Side-chain replacements in a minibinder against a DUF2513 domain-containing protein

The site on the DUF2513 domain-containing protein of Celeribacter halophilus posed a problem of mixed chemistry. Aliphatic side chains and methionines lay among arginines, lysines and acidic residues, so a binder had to cover nonpolar surface without depriving nearby charges of water or a partner.

Target sequence: MKRDPQIVRKILLEMETSEVNHFEEKLAIRGVLSKADTEQGKQNRTRAEHIRWMMDEGLIGMVPGSDVHVRVTAKGCDFLDAVRNDKIWKRTLDKLKVVGGEASLDVIKSIASKILLSVIESGLNQ

Starting binder, 81 residues: SGKRPIMHIYEFLRENAKSYTADEKVDALQRMIDWVRATPFYNQNIVDFSEELIEVYEKYADDPEKAAEEARKVYEKYMNQ

The predicted pose of the binder on its target:
């Protein structure tokens, strides 16, 4: 799969507003098995792959007693706090281009957190 | 264990038994194997289950009732591990 941090951020933003609390594993599997490869099926697979990746990284966890519902963890909330602001996020992505490859979610969060702290400190010094 | 993906695969094929030919079921299961191997969903049980189902649908292409019975036995084997 192609890992896309933009999709990670989008999922966390959606889950923050209670728009997404559903693990899409079933929809991705049904899309793969379908005779036609629809655009919705591609989106379902991409989403499920990223939710699984975020679960492996600890940003999202299964709701206890549920087969299909997920929630954002404390680590996921911290990640979202660092990347929520569009200006912070754009600067984070710009710095990631210097690396020339994929970075872990921990590294992405660290970069975003440093940029956010710098902005906050600049405001406090004014 | 991969039991949830295996359950979803089996349920889909059972629900669509009349709308999929044996060849279409084989093609779908091959896509599942390829997708699982290329993603974080990789689990050897999912691949092995899908390969065993391919063998069932290839062997019983002209006997859908027998194919369904044998597919059920494969499914139960993986769910009872």
């Amino acid at each position: 799969m192609k890992r896309d941090p933009q999709i990670v951020r989008k999922i966390l933003l959606e889950m923050e507003t209670s728009e997404v609390n559903h693990f899409e594993e079933k929809l991705a599997i049904r899309g793969v098995l379908s005779k036609a490869d629809t655009e919705q099926g591609k989106q379902n697979r991409t989403r499920a792959e990223h939710i699984r990746w975020m679960m492996d990284e600890g940003l999202i966890g299964m709701v206890p007693g549920s087969d299909v519902h997920v929630r954002v963890t404390a680590k996921g909330c911290d990640f979202l706090d660092a990347v929520r602001n569009d200006k912070i996020w754009k600067r984070t992505l710009d710095k990631l281009k210097v690396v020339g490859g994929e970075a872990s979610l921990d590294v992405i969060k660290s970069i975003a957190s440093k940029i956010l702290l710098s902005v906050i400190e600049s405001g406090l010094n004014q | 264990s991969g039991k949830r993906p295996i359950m979803h695969i089996y349920e889909f094929l059972r629900e669509n038994a009349k709308s999929y030919t044996a060849d279409e079921k084989v093609d779908a299961l091959q896509r599942m194997i390829d997708w699982v191997r290329a993603t974080p969903f990789y689990n050897q049980n999912i691949v092995d289950f899908s390969e065993e189902l391919i063998e069932v649908y290839e062997k019983y292409a002209d006997d859908p009732e027998k194919a369904a019975e044998e597919a059920r036995k494969v499914y139960e084997k993986y769910m009872n591990q």

All structures and outcomes here were computed, and none was measured in an assay. The starting binder faced the target with its first two helices and the loop after each. Every mutant was made from the best design so far, called the current lead, and compared with it. Replacements always refer to the binder.

1. Swapping in I9T and F12P was predicted to leave a far weaker binder. In the first helix, I9 had rested against target L33, and F12 against target R30 and L33, but the mutant could not be placed reliably on the target. Threonine offers less nonpolar surface and proline disrupts helices, so either could have contributed. The starting design remained the lead.

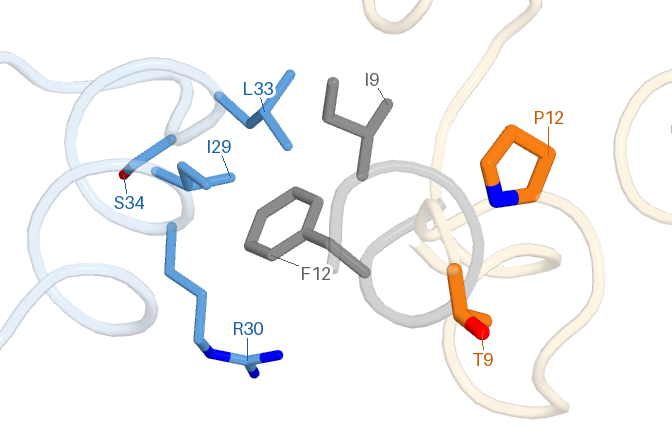
I9T and F12P laid onto the earlier design's pose near target I29, R30, L33 and S34, with old side chains gray, new ones orange and target residues blue. Throughout, dashed lines are the polar contacts of just the one model drawn; the text follows the consensus of the predictions, so the two can differ.

2. Consider F12Y, which tended to leave predicted binding alone. Tyrosine lay against target R30 and L33 just as phenylalanine had. The ring apparently did the work, with the hydroxyl tolerated but adding nothing evident, and F12 was retained.

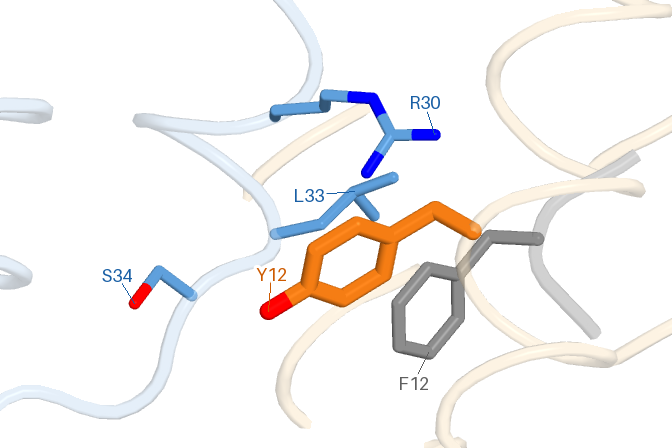
F12Y with target R30, L33 and S34.

3. Under P40V, modelled binding was worse. Proline, in the loop after the second helix, had touched target M1, whereas valine met target M62. Binder F41 also reached M62, binder R4 reached target V68, and the backbone of binder G2 hydrogen-bonded to target D67. These gains did not explain the decline, although proline may have usefully stiffened the loop. The mutant was discarded.

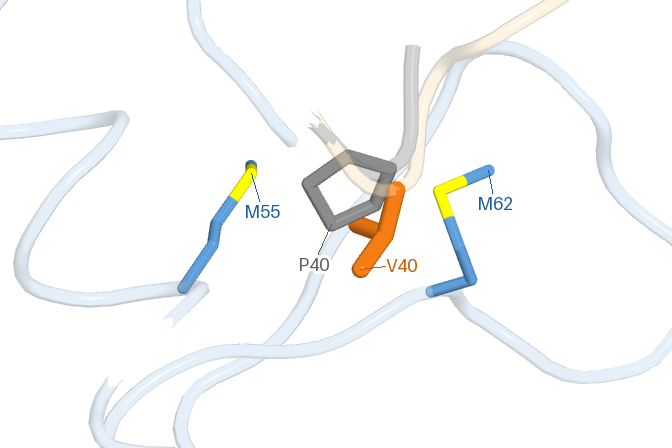
P40V near target M55 and M62, with the old binder laid onto the new pose.

4. Swapping in E15K gave an about equally good binder in the prediction. E15, on the first helix, had formed a salt bridge with target R30, while lysine found no lasting partner. The bridge therefore seemed dispensable, as solvent-exposed ion pairs often are. The lead was unchanged.

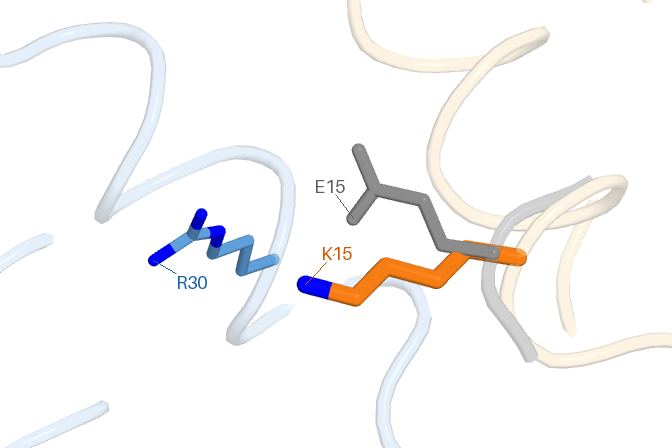
E15K with target R30.

5. Consider A28K with T39L, a pair that greatly worsened predicted binding. Binder A28, on the second helix, had sat against target L33, and T39, in the following loop, against target E49. The mutant had no dependable bound arrangement. A long, charged lysine may have crowded L33, but its effect could not be separated from that of losing the small, polar threonine. Neither replacement was kept.

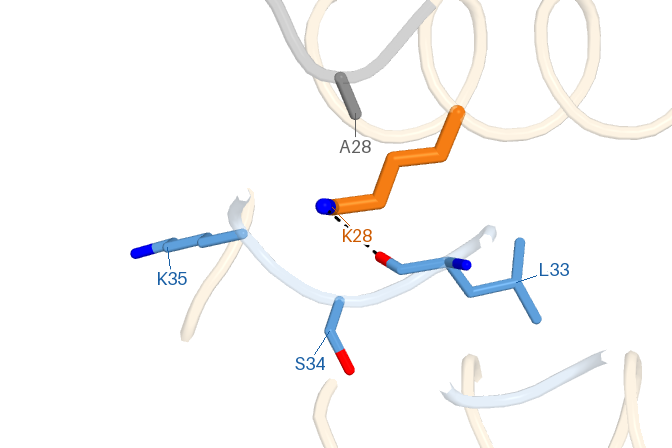
A28K with target L33, S34 and K35.

6. Under F12D, computed binding was far worse. The ring that had covered target R30 and L33 was gone, and the binding geometry became uncertain. Aspartate might in principle have paired with the arginine, but it offers little to a leucine and is costly to remove from water. Together with F12Y, this suggested that the position needed a broad nonpolar face. F12 stayed.

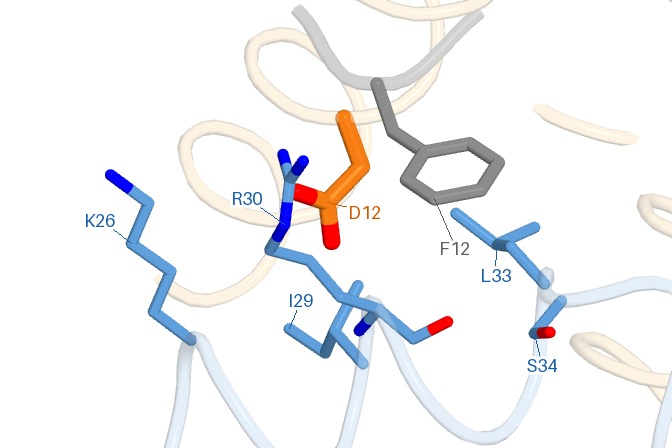
F12D laid onto the earlier design's pose near target K26, I29, R30, L33 and S34.

7. Swapping in Y20K left a much weaker binder by prediction. From the loop between the helices, Y20 had hydrogen-bonded to the backbone of target L33 and K35 while lying against K35. No trustworthy complex emerged with lysine, which probably could not reproduce that combination of a flat ring and a precisely placed hydroxyl, and which brought a like charge toward K35. The mutant was set aside.

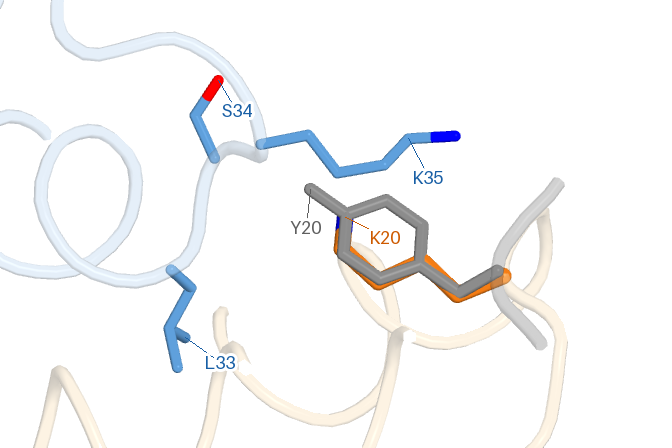
Y20K laid onto the earlier design's pose near target L33, S34 and K35.

8. Consider H8L, which improved modelled binding. Histidine, on the first helix, had contacted target K26 and I29, and leucine kept the contact with I29. Elsewhere, binder R4 met target V68, binder P5 moved from target E25 to D67, and binder R31 met target R45. Removing a polar ring from beside an isoleucine may have helped, as may this wider adjustment. The mutant became the current lead.

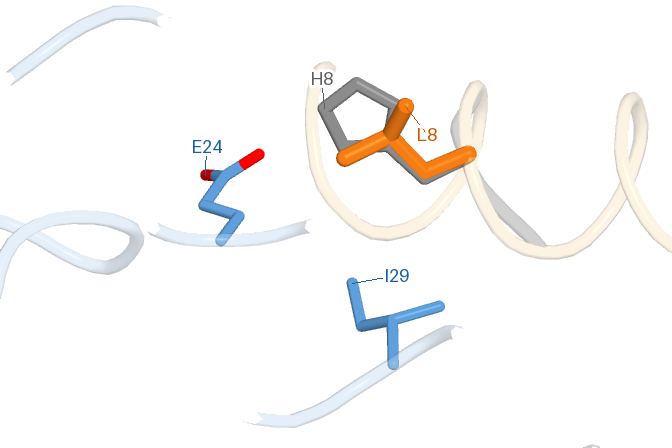
H8L near target E24 and I29, with the old binder laid onto the new pose.

9. Under R4L and P5F together, predicted binding was better. At the start of the first helix, R4 had formed a salt bridge with target E24 and touched target V68; leucine preserved only the latter contact. Where P5 had met target D67, phenylalanine spanned target I29 and V68. Binder P40 also gained target M62, and binder F41 gained target D67 and V70. Broader nonpolar coverage plausibly outweighed the lost ion pair, though neither replacement could be credited alone. Both were carried forward.

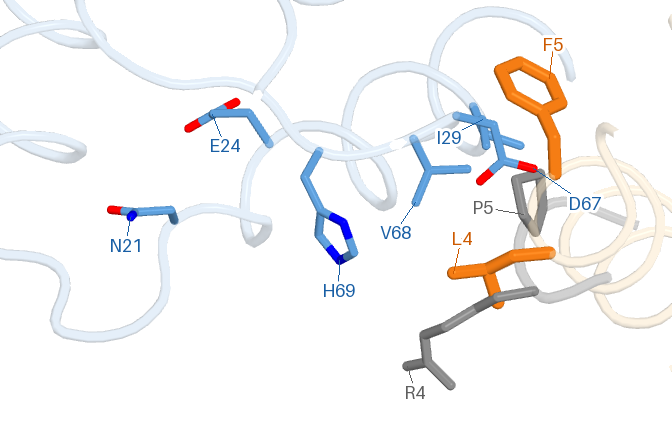
R4L and P5F with target N21, E24, I29, D67, V68 and H69.

10. Swapping in F12Y, now on the current lead, again gave a binder of about equal predicted strength. Both rings covered target R30 and L33, so the changes further up the helix had apparently created no use for the hydroxyl. Phenylalanine was kept.

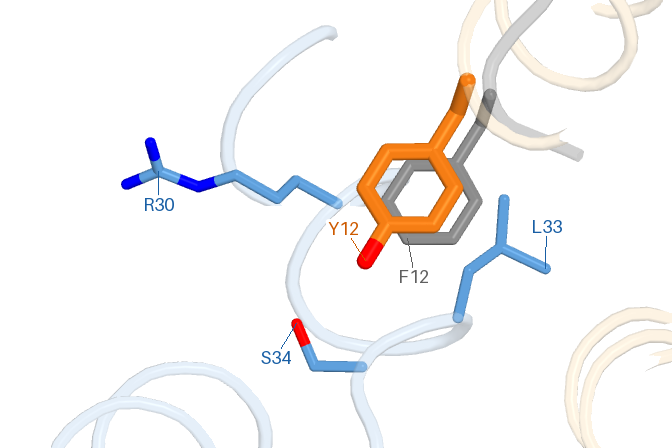
F12Y with target R30, L33 and S34.

11. Consider R31H with F41I, which worsened computed binding. R31, on the second helix, had hydrogen-bonded to the backbone of target V32, L33 and S34, while lying against the like-charged target R45. Histidine kept only the bond to V32 and touched V32 and R45, and binder D27 gained a salt bridge with R45. In the loop, F41 had spread over target M55, M62, D67, V68 and V70, whereas isoleucine reached only M62. Binder L8, which touched target K26 in the lead, lost that contact, and binder E24 approached the like-charged target D37. The cost could not be assigned to one replacement, and the lead stood.

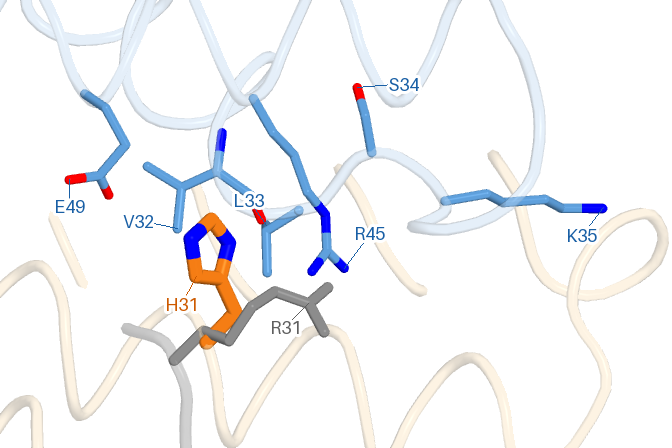
R31H with target V32, L33, S34, K35, R45 and E49.

12. Under G2K and A28G, binding was predicted to be worse. Near the binder's N-terminus, lysine touched target D67 but lacked the backbone hydrogen bond that glycine had made to it. G28 only grazed target V32 and L33, where alanine had sat against L33, and binder Y20 lost its bond to the L33 backbone. Losing the methyl group may have loosened both the fit and the helix, although G2K could also have contributed. Both were dropped.

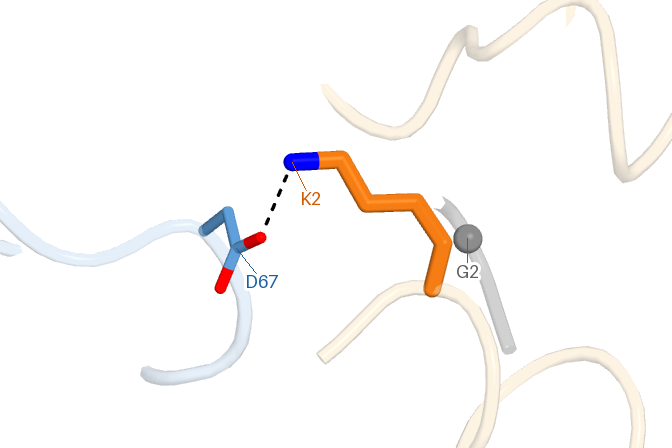
G2K with target D67.

13. Swapping in F5M and A38S left a weaker binder in the model. Methionine retained target I29 but not V68, both of which F5 had covered. At the end of the second helix, A38 had merely brushed target R52 and D56, while serine leaned on R52 and hydrogen-bonded to it. The new bond may not have repaid the lost ring, but the replacements were not tested separately. The lead was retained.

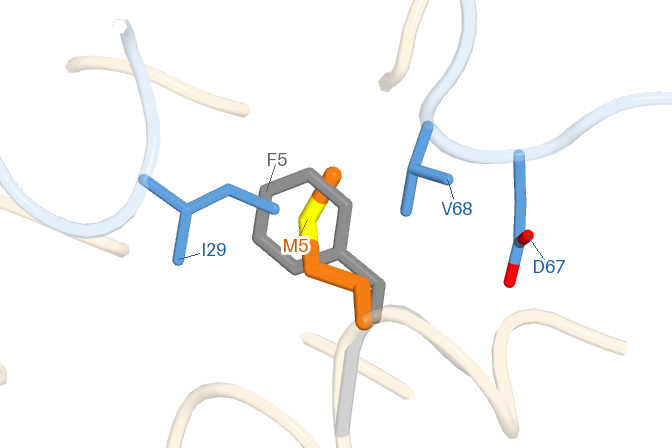
F5M with target I29, D67 and V68.

14. Consider L4F with W35V, which sharply worsened predicted binding. L4 had touched target V68. W35, on the second helix, had lain across target A28, V32 and R52 and hydrogen-bonded to the backbone of target A48. The mutant could not be positioned with any certainty. Valine can neither fill an indole's space nor donate its hydrogen bond, making W35V a likely cause, although a bulkier residue 4 could not be excluded. Neither was adopted.

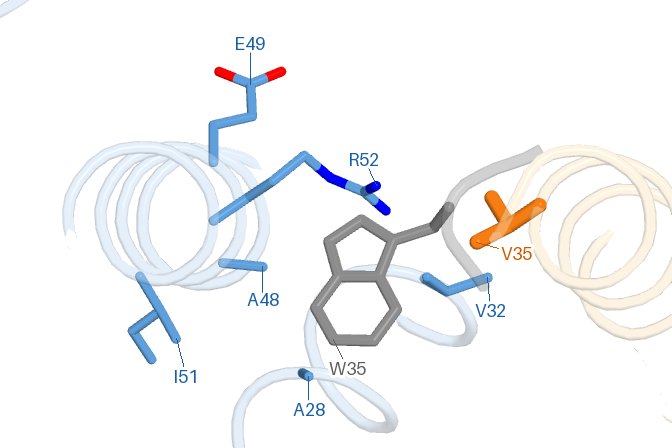
W35V with target A28, V32, A48, E49, I51 and R52.

15. Under L29F, modelled binding was essentially unaffected. Binder L29, on the second helix, had scarcely reached target L33, and phenylalanine made fuller contact. With L33 already surrounded by other binder residues, further coverage perhaps had little to add. Leucine stayed.

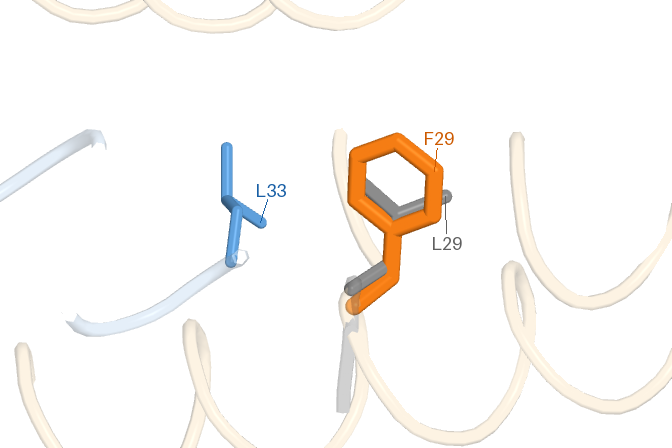
L29F with target L33.

16. Swapping in L8S and F41A gave, by prediction, an about equally good binder. Serine kept target I29 but lost K26, and alanine gave up all of F41's contacts, from target M55 to V70. Binder T39 and P40 lost target R52 and M55, respectively. Binder W35, meanwhile, settled against target A48 and I51 and exchanged its hydrogen bond to A48 for one to R52. That shift may have compensated, but the contacts did not fully explain the result. Neither L8 nor F41 appeared indispensable, though both remained in the lead.

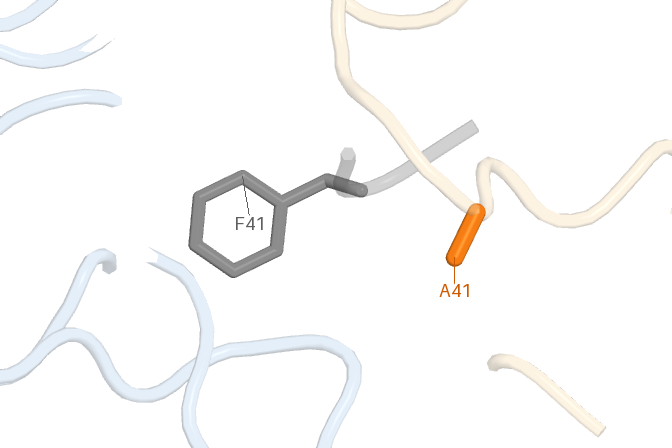
F41A, with the old binder laid onto the new pose and no target residue close enough to be drawn.

17. Consider L4N with R31H, which improved predicted binding. Leucine had touched only target V68; asparagine kept that contact and hydrogen-bonded to target D67 through both side chain and backbone. As in mutant 11, histidine kept arginine's bond to the target V32 backbone but lost those to L33 and S34, while binder D27 paired with target R45. Binder L8 gained target V68, W35 gained target A48, and M32 lost target I29. New polar partners and relief of repulsion near R45 offered plausible explanations. However, R31H had also appeared in a poorer mutant, and neither replacement was tested alone. Both were carried forward.

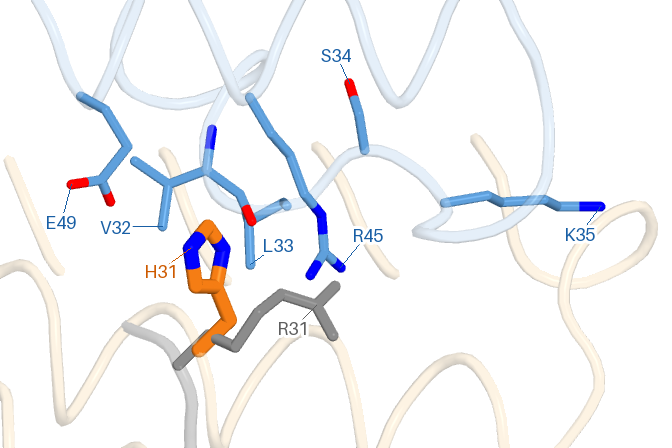
R31H with target V32, L33, S34, K35, R45 and E49.

Mutant 17 was the best design overall. It differed from the start by R4N, P5F, H8L and R31H, and was predicted to bind far better, with a confidently modelled interface.

Final binder: SGKNFIMLIYEFLRENAKSYTADEKVDALQHMIDWVRATPFYNQNIVDFSEELIEVYEKYADDPEKAAEEARKVYEKYMNQ

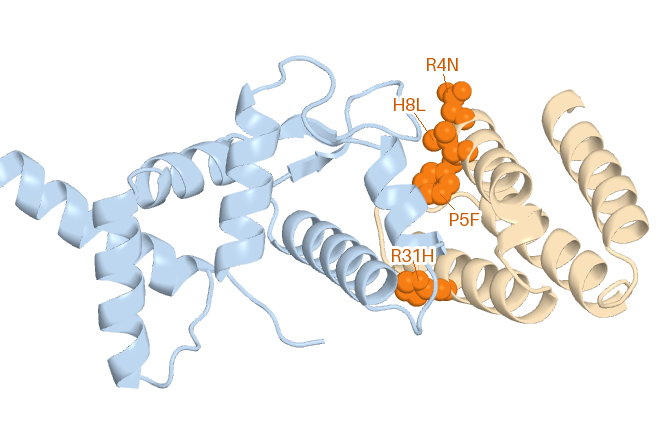
The final complex, with the target pale blue, the binder pale orange and side chains that differ from the start as orange spheres.

The predictions favored a binder that enclosed target I29, V32 and L33 with nonpolar side chains and satisfied the polar groups around them. The clearest requirements were an aromatic ring at binder position 12, over target R30 and L33, and tyrosine at binder position 20, bonded to the target backbone near K35. Paired replacements gave less direct support to binder I9 and the small A28 beside target L33, F5 across target I29 and V68, and W35 between target V32 and A48. Leucine was preferred to histidine at position 8, and proline to valine at position 40. At the margins, the favored combination placed binder N4 beside target D67, and a largely neutral H31 beside target R45, which paired with binder D27.

The predictions argued against aspartate at position 12 and lysine at position 20. Less certainly, they disfavored proline within the first helix, lysine or glycine at position 28, and a small side chain at position 35. Contacts alone were an unreliable guide: the salt bridge from E15, extra bulk at position 29 and, when L8 was also replaced, even the broad footprint of F41 made little difference to predicted binding.